The target was a bacterial 4Fe-4S dicluster domain-containing protein.

Target sequence: MPKIVVQIDHCKGCGMCIDACPQKCIEEDSDVLNKLGYHPAKYKGEGCIGCGICFYTCPEPDAIIVYKKDEVA

Starting antibody Fv, numbered sequentially along each chain: VH: QVQLVQSGAEVKKPGASVKVSCKASGYISDGDFINWMRQAPGQGLEWMGWIIHIGGYTKYADKFQGRVTFTLDTSISTAYMELSRLRSDDTAVYYCARLKRFSPYFDYWGQGTLVTVSS VL: DVVMTQSPLSLPVTLGQPASISCRSSQSLLYSYGNRYRHWYLQKPGQSPQLLIYKVSNRASGVPDRFSGSGSGTDFTLKISRVEAEDVGVYYCMQGSQFPYTFGQGTKLEIK

Predicted starting complex, target first:
Amino acid sequence: MPKIVVQIDHCKGCGMCIDACPQKCIEEDSDVLNKLGYHPAKYKGEGCIGCGICFYTCPEPDAIIVYKKDEVA
Amino acid sequence: QVQLVQSGAEVKKPGASVKVSCKASGYISDGDFINWMRQAPGQGLEWMGWIIHIGGYTKYADKFQGRVTFTLDTSISTAYMELSRLRSDDTAVYYCARLKRFSPYFDYWGQGTLVTVSS
Amino acid sequence: DVVMTQSPLSLPVTLGQPASISCRSSQSLLYSYGNRYRHWYLQKPGQSPQLLIYKVSNRASGVPDRFSGSGSGTDFTLKISRVEAEDVGVYYCMQGSQFPYTFGQGTKLEIK
Repeated sequence: MPKIVVQIDHCKGCGMCIDACPQKCIEEDSDVLNKLGYHPAKYKGEGCIGCGICFYTCPEPDAIIVYKKDEVA
Repeated sequence: QVQLVQSGAEVKKPGASVKVSCKASGYISDGDFINWMRQAPGQGLEWMGWIIHIGGYTKYADKFQGRVTFTLDTSISTAYMELSRLRSDDTAVYYCARLKRFSPYFDYWGQGTLVTVSS
Repeated sequence: DVVMTQSPLSLPVTLGQPASISCRSSQSLLYSYGNRYRHWYLQKPGQSPQLLIYKVSNRASGVPDRFSGSGSGTDFTLKISRVEAEDVGVYYCMQGSQFPYTFGQGTKLEIK
């Protein structure tokens, strides 16, 4: 199944991926404060179709990893 | 360098549709977004939405949802914007622009396409 | 929608003098870093808009250092330390952090 992983300490909490996700499967993790001092985005755990829009819209090059199947991309 | 070259000016009657092309020359990556803006005469800029090269996914501003369609022909590096059920207040210059990955801002703009809607 | 309000809307300036344009958003953006996605464009007479400043204070490639940006929260400012004739046109601020992307009304800079 497709999924995404947010690299917690690379995310600056801008929210662009949340707004751009056509499946609305990404949210702010308001309970986590990362090393940079931001609340990072997180995958809700379901609904991802592997489209990669979140990766392409993210201004941080290392913050989001997209898995189109159950394997590391 | 990237250049965006748009199709020529159009005159349309109310109720018609218009399709504006935006041809990219130079490197366009899978992760680049082509955005569409318009500017009515004497007015400011209005964002209409985007299309991403990979997969053809689109986002439309709510105001245009149901009237606008973005498409992409990657074989000729051309994006298209089609606006239907035209009204006189759709008279504007329509721009395409590239959203650069890693920075949500428009670094290259097309020259603009004037669409005039008159009865 | 986030409304971007520019002031002034008309800005006549004497050559060589400084100029300042303010931009205010109608609300703070939703996410802590999102207030940084504020950009400035210049539309010279008869031309397409061109990027001047991105992410509050970063000059685009080829933009002279007499242009600077600053701001925080809802209030952002573009400054030109010494206006030159080539600076004539309409300046737009933009927020790029939530959809729909929105622009200010524009500030027309003219040499008086």

All structures and binding outcomes described here were computed predictions rather than measurements.

## Candidate 1: heavy D30M

With heavy D30M applied, predicted binding stayed flat. The mutation replaced an acidic side chain in CDR-H1 with a flexible, nonpolar one, but neither version could be placed reliably on the target. The starting design remained the parent sequence.

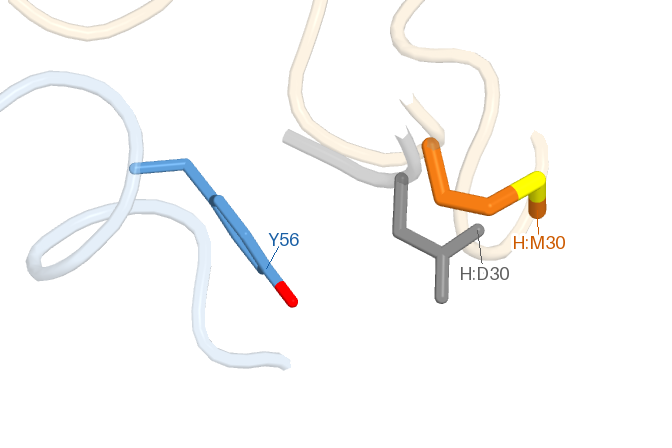
Heavy D30M is shown near target Tyr56, with the old side chain in gray, the new one in orange and the target in blue. Each close-up shows one of several predicted models, with close polar atoms joined by dashes; the text follows the consensus of the predictions, so the two can differ.

## Candidate 2: heavy D30V and F102Y

Heavy D30V and F102Y together registered no real change in computed affinity. One removed a charge from CDR-H1, and the other added a hydroxyl to a ring in CDR-H3. The binding geometry remained too uncertain to interpret, and neither mutation was kept.

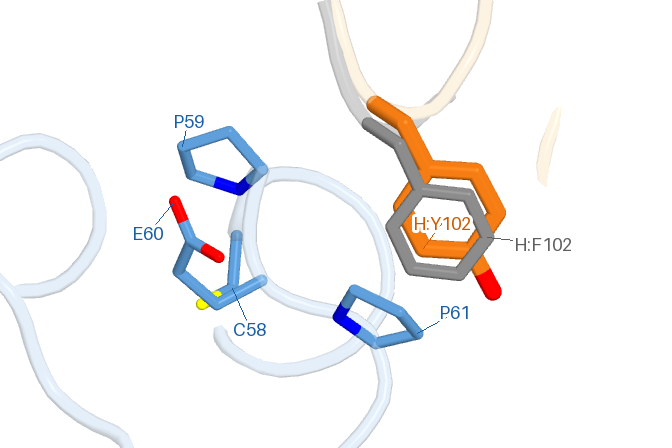
Heavy F102Y is shown with target Cys58, Pro59, Glu60 and Pro61.

## Candidate 3: light F99Y

Relative to the parent sequence, light F99Y was predicted to benefit binding. The antibody now adopted a well-defined position, with Tyr99 of CDR-L3 resting against target Asp19 and Ala20 in a helix. Tyrosine retains phenylalanine's ring but adds a polar tip, which may have suited this partly charged surface. The mutation was carried forward.

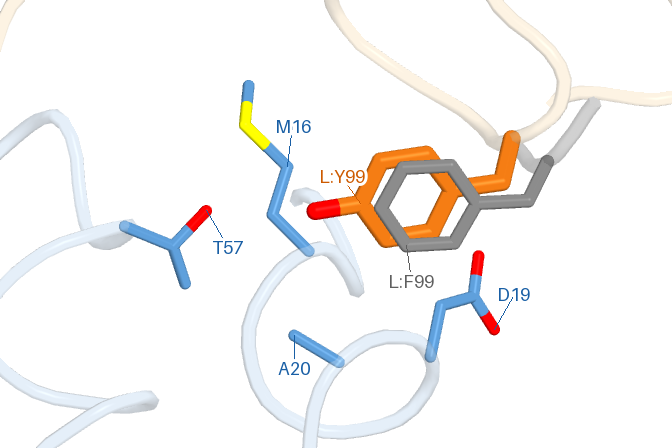
Light F99Y is shown with target Met16, Asp19, Ala20 and Thr57.

## Candidate 4: light Y37H

According to the prediction, light Y37H made the antibody worse at holding the target. Tyr37 of CDR-L1 had lain against target Cys14, Met16 and Pro59, whereas the variant had no dependable placement. The smaller, more polar histidine probably covered this nonpolar patch less well, and tyrosine was retained.

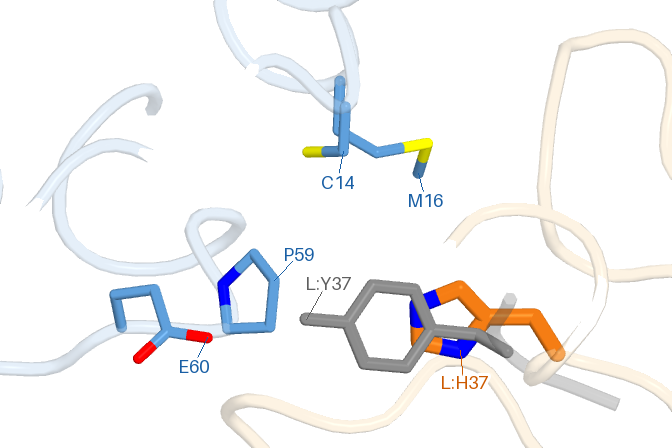
Light Y37H is shown with target Cys14, Met16, Pro59 and Glu60.

## Candidate 5: heavy F102H and light Y31H

For the variant with heavy F102H and light Y31H, modelled binding improved greatly. Heavy Phe102 had contacted target Phe55 and Pro61, and its backbone had hydrogen-bonded to that of target Tyr56. Histidine preserved these interactions, packed against Tyr56 as well, and added hydrogen bonds to the target backbone at Phe55 and Cys58. In CDR-L1, Tyr31 had rested on target Cys14 and Gly15, while His31 found no consistent partner.

The new hydrogen bonds offered a plausible explanation, although the effects of the two mutations could not be separated. Both entered the parent sequence.

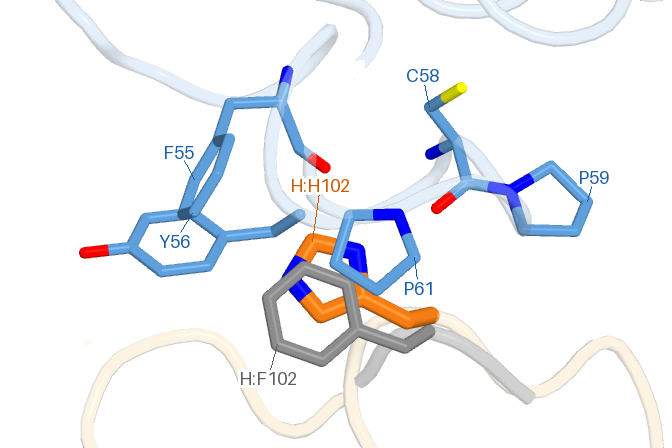
Heavy F102H is shown with target Phe55, Tyr56, Cys58, Pro59 and Pro61.

## Candidate 6: heavy F33H

When heavy F33H was introduced, predicted binding went down. Phe33 of CDR-H1 had spanned target Tyr56 and Thr57, but histidine reached only Tyr56. Elsewhere, heavy Tyr57 gained contact with target Pro22, and light Tyr37 traded packing on target Cys14 for a hydrogen bond to Glu60. These gains apparently did not offset the lost packing, and the mutation was dropped.

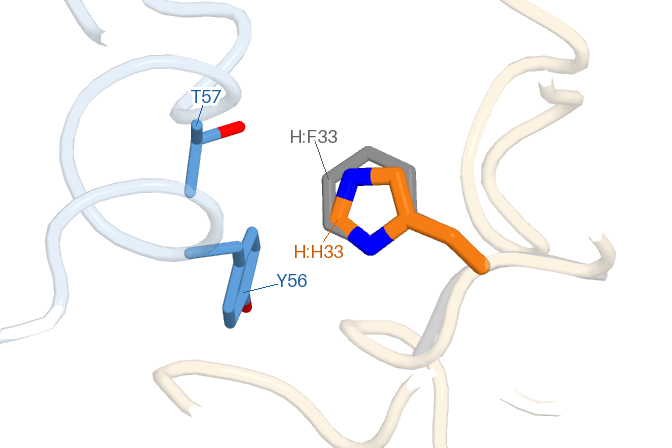
Heavy F33H is shown with target Tyr56 and Thr57.

## Candidate 7: heavy P104T

Heavy P104T registered a rise in computed affinity. Pro104 of CDR-H3 had sat against target Met16, whereas threonine only grazed target Pro59, so the contacts did not explain the gain. Releasing proline's backbone constraint may have let the loop settle more favorably. The mutation joined the parent sequence.

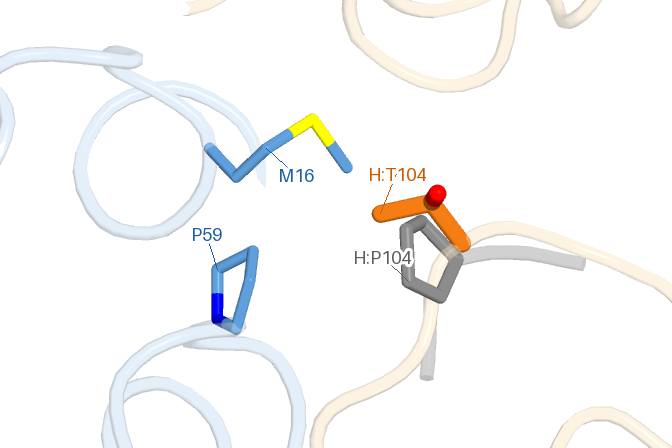
Heavy P104T is shown with target Met16 and Pro59.

## Candidate 8: light H31Q

Compared with the parent sequence, light H31Q was expected to be neutral for binding. Histidine had brushed target Gly13 and Glu28, and glutamine made equally faint contact with target Gly37 and Tyr38. Neither polar side chain appeared to contribute much, and histidine stayed.

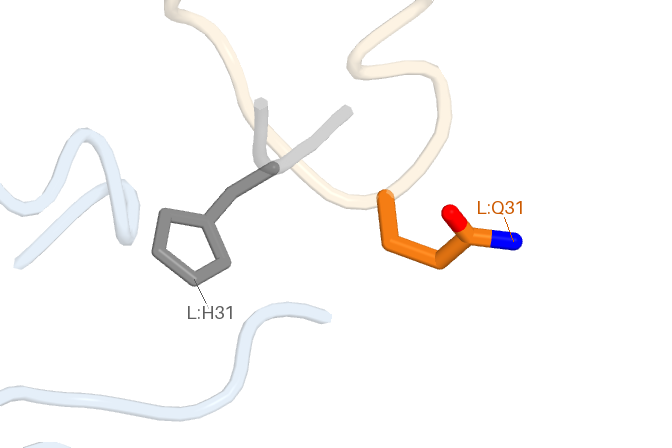
Light H31Q is shown with the old binder laid onto the new pose and no target residue near enough to draw.

## Candidate 9: light S97V

The prediction rated light S97V no better or worse at holding the target. In CDR-L3, valine turned serine's marginal contact with target Cys14 and Met16 into firmer packing, but light Tyr33 lost contact with target Tyr38. The two effects may have cancelled, and the parent sequence was unchanged.

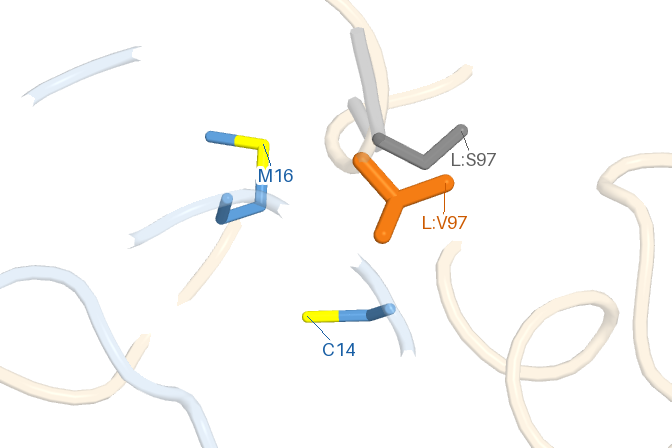
Light S97V is shown with target Cys14 and Met16.

## Candidate 10: heavy F33N and light H31Q

For the variant combining heavy F33N and light H31Q, modelled binding deteriorated. Heavy Asn33 lost the ring's contacts with target Tyr56 and Thr57, while light Gln31 merely skimmed target Gly13, Cys14 and His39. Heavy Ile52 replaced heavy Trp50 against target Ile53, and heavy Tyr57 and Thr104 gained packing on target Pro22 and Pro59, respectively.

Because light H31Q alone had been neutral, removal of the heavy Phe33 ring was the likelier cause. Neither mutation was kept.

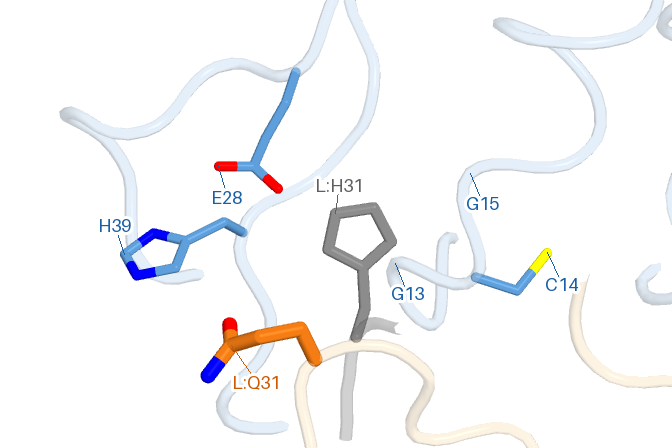
Light H31Q is shown with target Gly13, Cys14, Gly15, Glu28 and His39.

## Candidate 11: heavy H102Y and light Y37L

With heavy H102Y and light Y37L applied, predicted binding fell sharply. Heavy Tyr102 kept the backbone hydrogen bond to target Tyr56 but lost those to Phe55 and Cys58, along with packing on Pro59. Light Leu37 lost target Cys14 and scarcely reached Pro59. Either mutation could have driven the decline, and both were discarded.

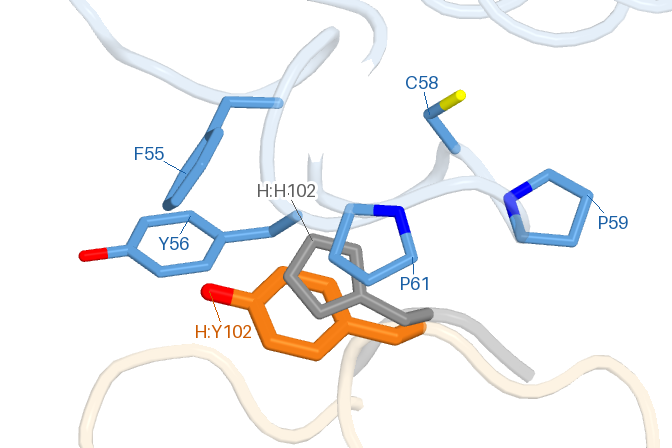
Heavy H102Y is shown with target Phe55, Tyr56, Cys58, Pro59 and Pro61.

## Candidate 12: light S97N

Light S97N left computed affinity about level. Asparagine, like serine, made only glancing contact with target Cys14 and Met16, suggesting that little depended on this side chain. Serine was retained.

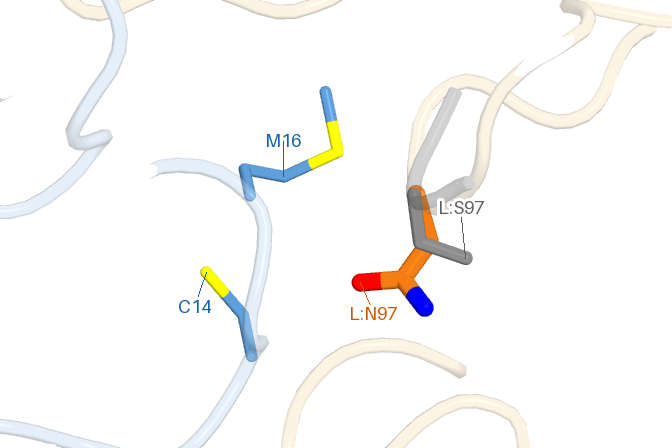
Light S97N is shown with target Cys14 and Met16.

## Candidate 13: heavy R101G and H102Y

Relative to the parent sequence, heavy R101G with H102Y was predicted to be highly detrimental to binding. Heavy Arg101 had leaned on target Tyr56, beside the hydrogen bonds of heavy His102. The variant could not be positioned with confidence, so its contacts were unknown. Replacing both side chains, with glycine adding flexibility, may have unsettled CDR-H3. The pair was rejected.

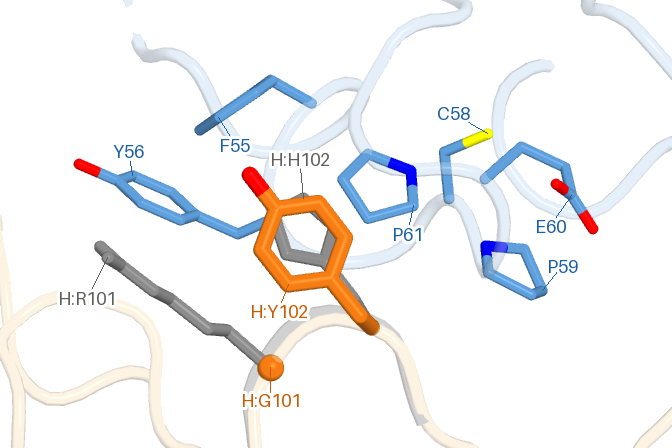
Heavy R101G and H102Y are laid onto the earlier design's pose beside target Phe55, Tyr56 and Cys58 through Pro61.

## Candidate 14: heavy H102W

According to the prediction, heavy H102W made the antibody far worse at holding the target. Tryptophan preserved the hydrogen bonds with target Phe55 and Tyr56 but lost the bond to Cys58 and the packing on Pro59. Heavy Ile52 gained contact with target Ile53.

This single mutation isolated the importance of heavy His102, which was retained. Its compact ring has two nitrogens and could plausibly bridge two backbone sites in a way that phenylalanine, tyrosine and tryptophan could not.

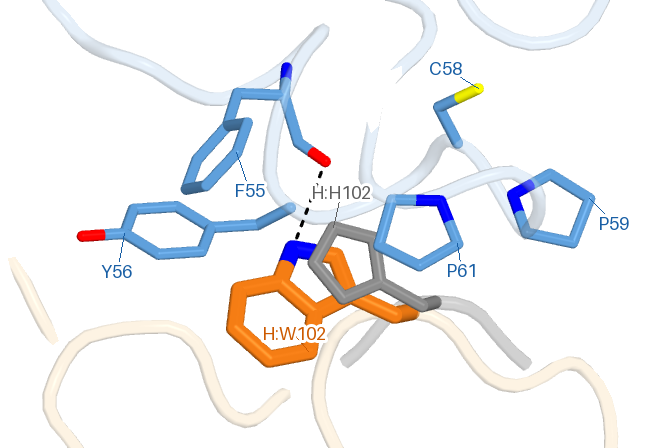
Heavy H102W is shown with target Phe55, Tyr56, Cys58, Pro59 and Pro61.

## Candidate 15: heavy R101D and light Y101W

For the variant carrying heavy R101D and light Y101W, modelled binding weakened. Heavy Asp101 still met target Tyr56, light Trp101 still met target Met16, and light His31 gained a hydrogen bond to the backbone of target Gly13. The contacts therefore did not account for the loss. Charge reversal in CDR-H3 or extra bulk in CDR-L3 may have contributed, and neither mutation was adopted.

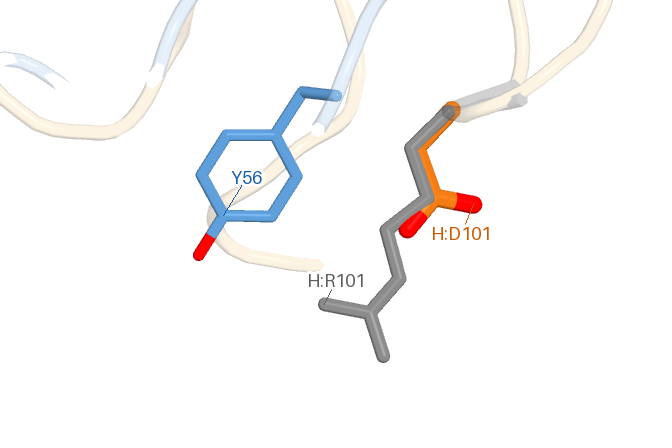
Heavy R101D is shown with target Tyr56.

## Candidate 16: heavy W50I

When heavy W50I was introduced, predicted binding dropped steeply. Trp50 of CDR-H2 had pressed against target Ile53, but isoleucine made no lasting contact. Heavy Tyr57 also lost target Ile49 and Cys51, and light Tyr99 lost target Ala20. Light Arg36 gained a salt bridge to target Glu60 but approached the like-charged target Lys12. The broad tryptophan ring seemed to support the alignment of the whole interface, and it was kept.

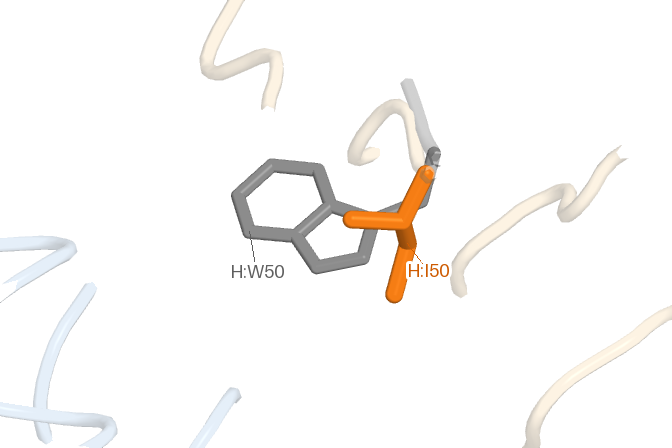
Heavy W50I is shown with the old binder laid onto the new pose and no target residue near enough to draw.

## Candidate 17: light Y37R

Light Y37R registered a fall in computed affinity. Arginine contacted target Cys14 and Pro59 just as tyrosine had, so the contacts alone gave no explanation. A flexible, charged side chain probably suited this nonpolar patch less well than tyrosine's ring. The mutation was not carried forward.

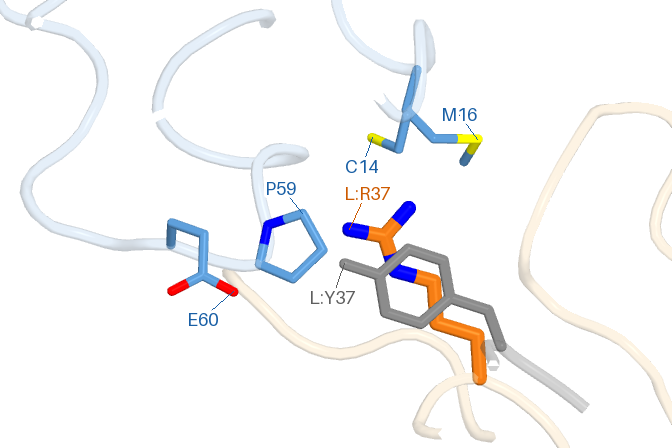
Light Y37R is shown with target Cys14, Met16, Pro59 and Glu60.

## What the predictions favored

Candidate 7 was the best design overall. It carried heavy F102H and P104T with light Y31H and F99Y, had a confidently modelled interface, and was predicted to bind far better than the start.

Final sequence: VH: QVQLVQSGAEVKKPGASVKVSCKASGYISDGDFINWMRQAPGQGLEWMGWIIHIGGYTKYADKFQGRVTFTLDTSISTAYMELSRLRSDDTAVYYCARLKRHSTYFDYWGQGTLVTVSS VL: DVVMTQSPLSLPVTLGQPASISCRSSQSLLHSYGNRYRHWYLQKPGQSPQLLIYKVSNRASGVPDRFSGSGSGTDFTLKISRVEAEDVGVYYCMQGSQYPYTFGQGTKLEIK

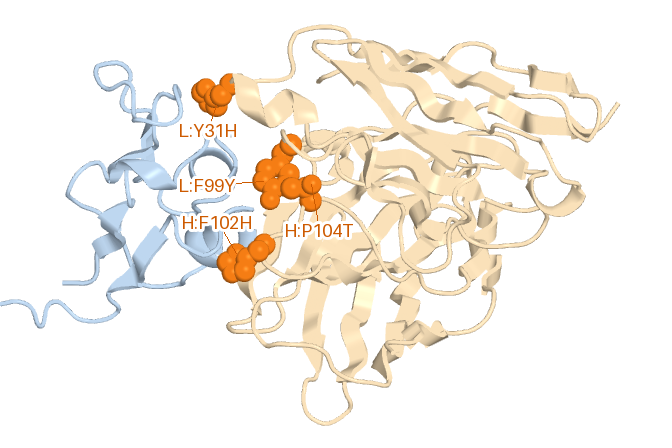
The final complex is shown with the target in pale blue, the binder in pale orange and side chains that differ from the start as orange spheres.

The predictions favored a histidine at heavy position 102, hydrogen-bonded to the target backbone at Phe55 and Cys58, amid largely aromatic packing. Heavy Phe33, Ile52 and Arg101 gathered around target Tyr56, while heavy Trp50 and Tyr57 covered target Ile53. Light Tyr37 lay on target Cys14 and Pro59, light Tyr33 on target Lys12 and Tyr38, and light Tyr99 and Tyr101 on the target helix bearing Met16. Tyrosine was preferred to phenylalanine at light 99, and threonine to proline at heavy 104.

The predictions argued against larger rings at heavy 102, smaller polar residues at heavy 33, isoleucine at heavy 50, and histidine or arginine at light 37. Heavy Arg101 was best left alone, although it was changed only alongside other mutations. Light 97 tolerated serine, valine or asparagine, and light 31 accepted histidine or glutamine, with little change in expected binding.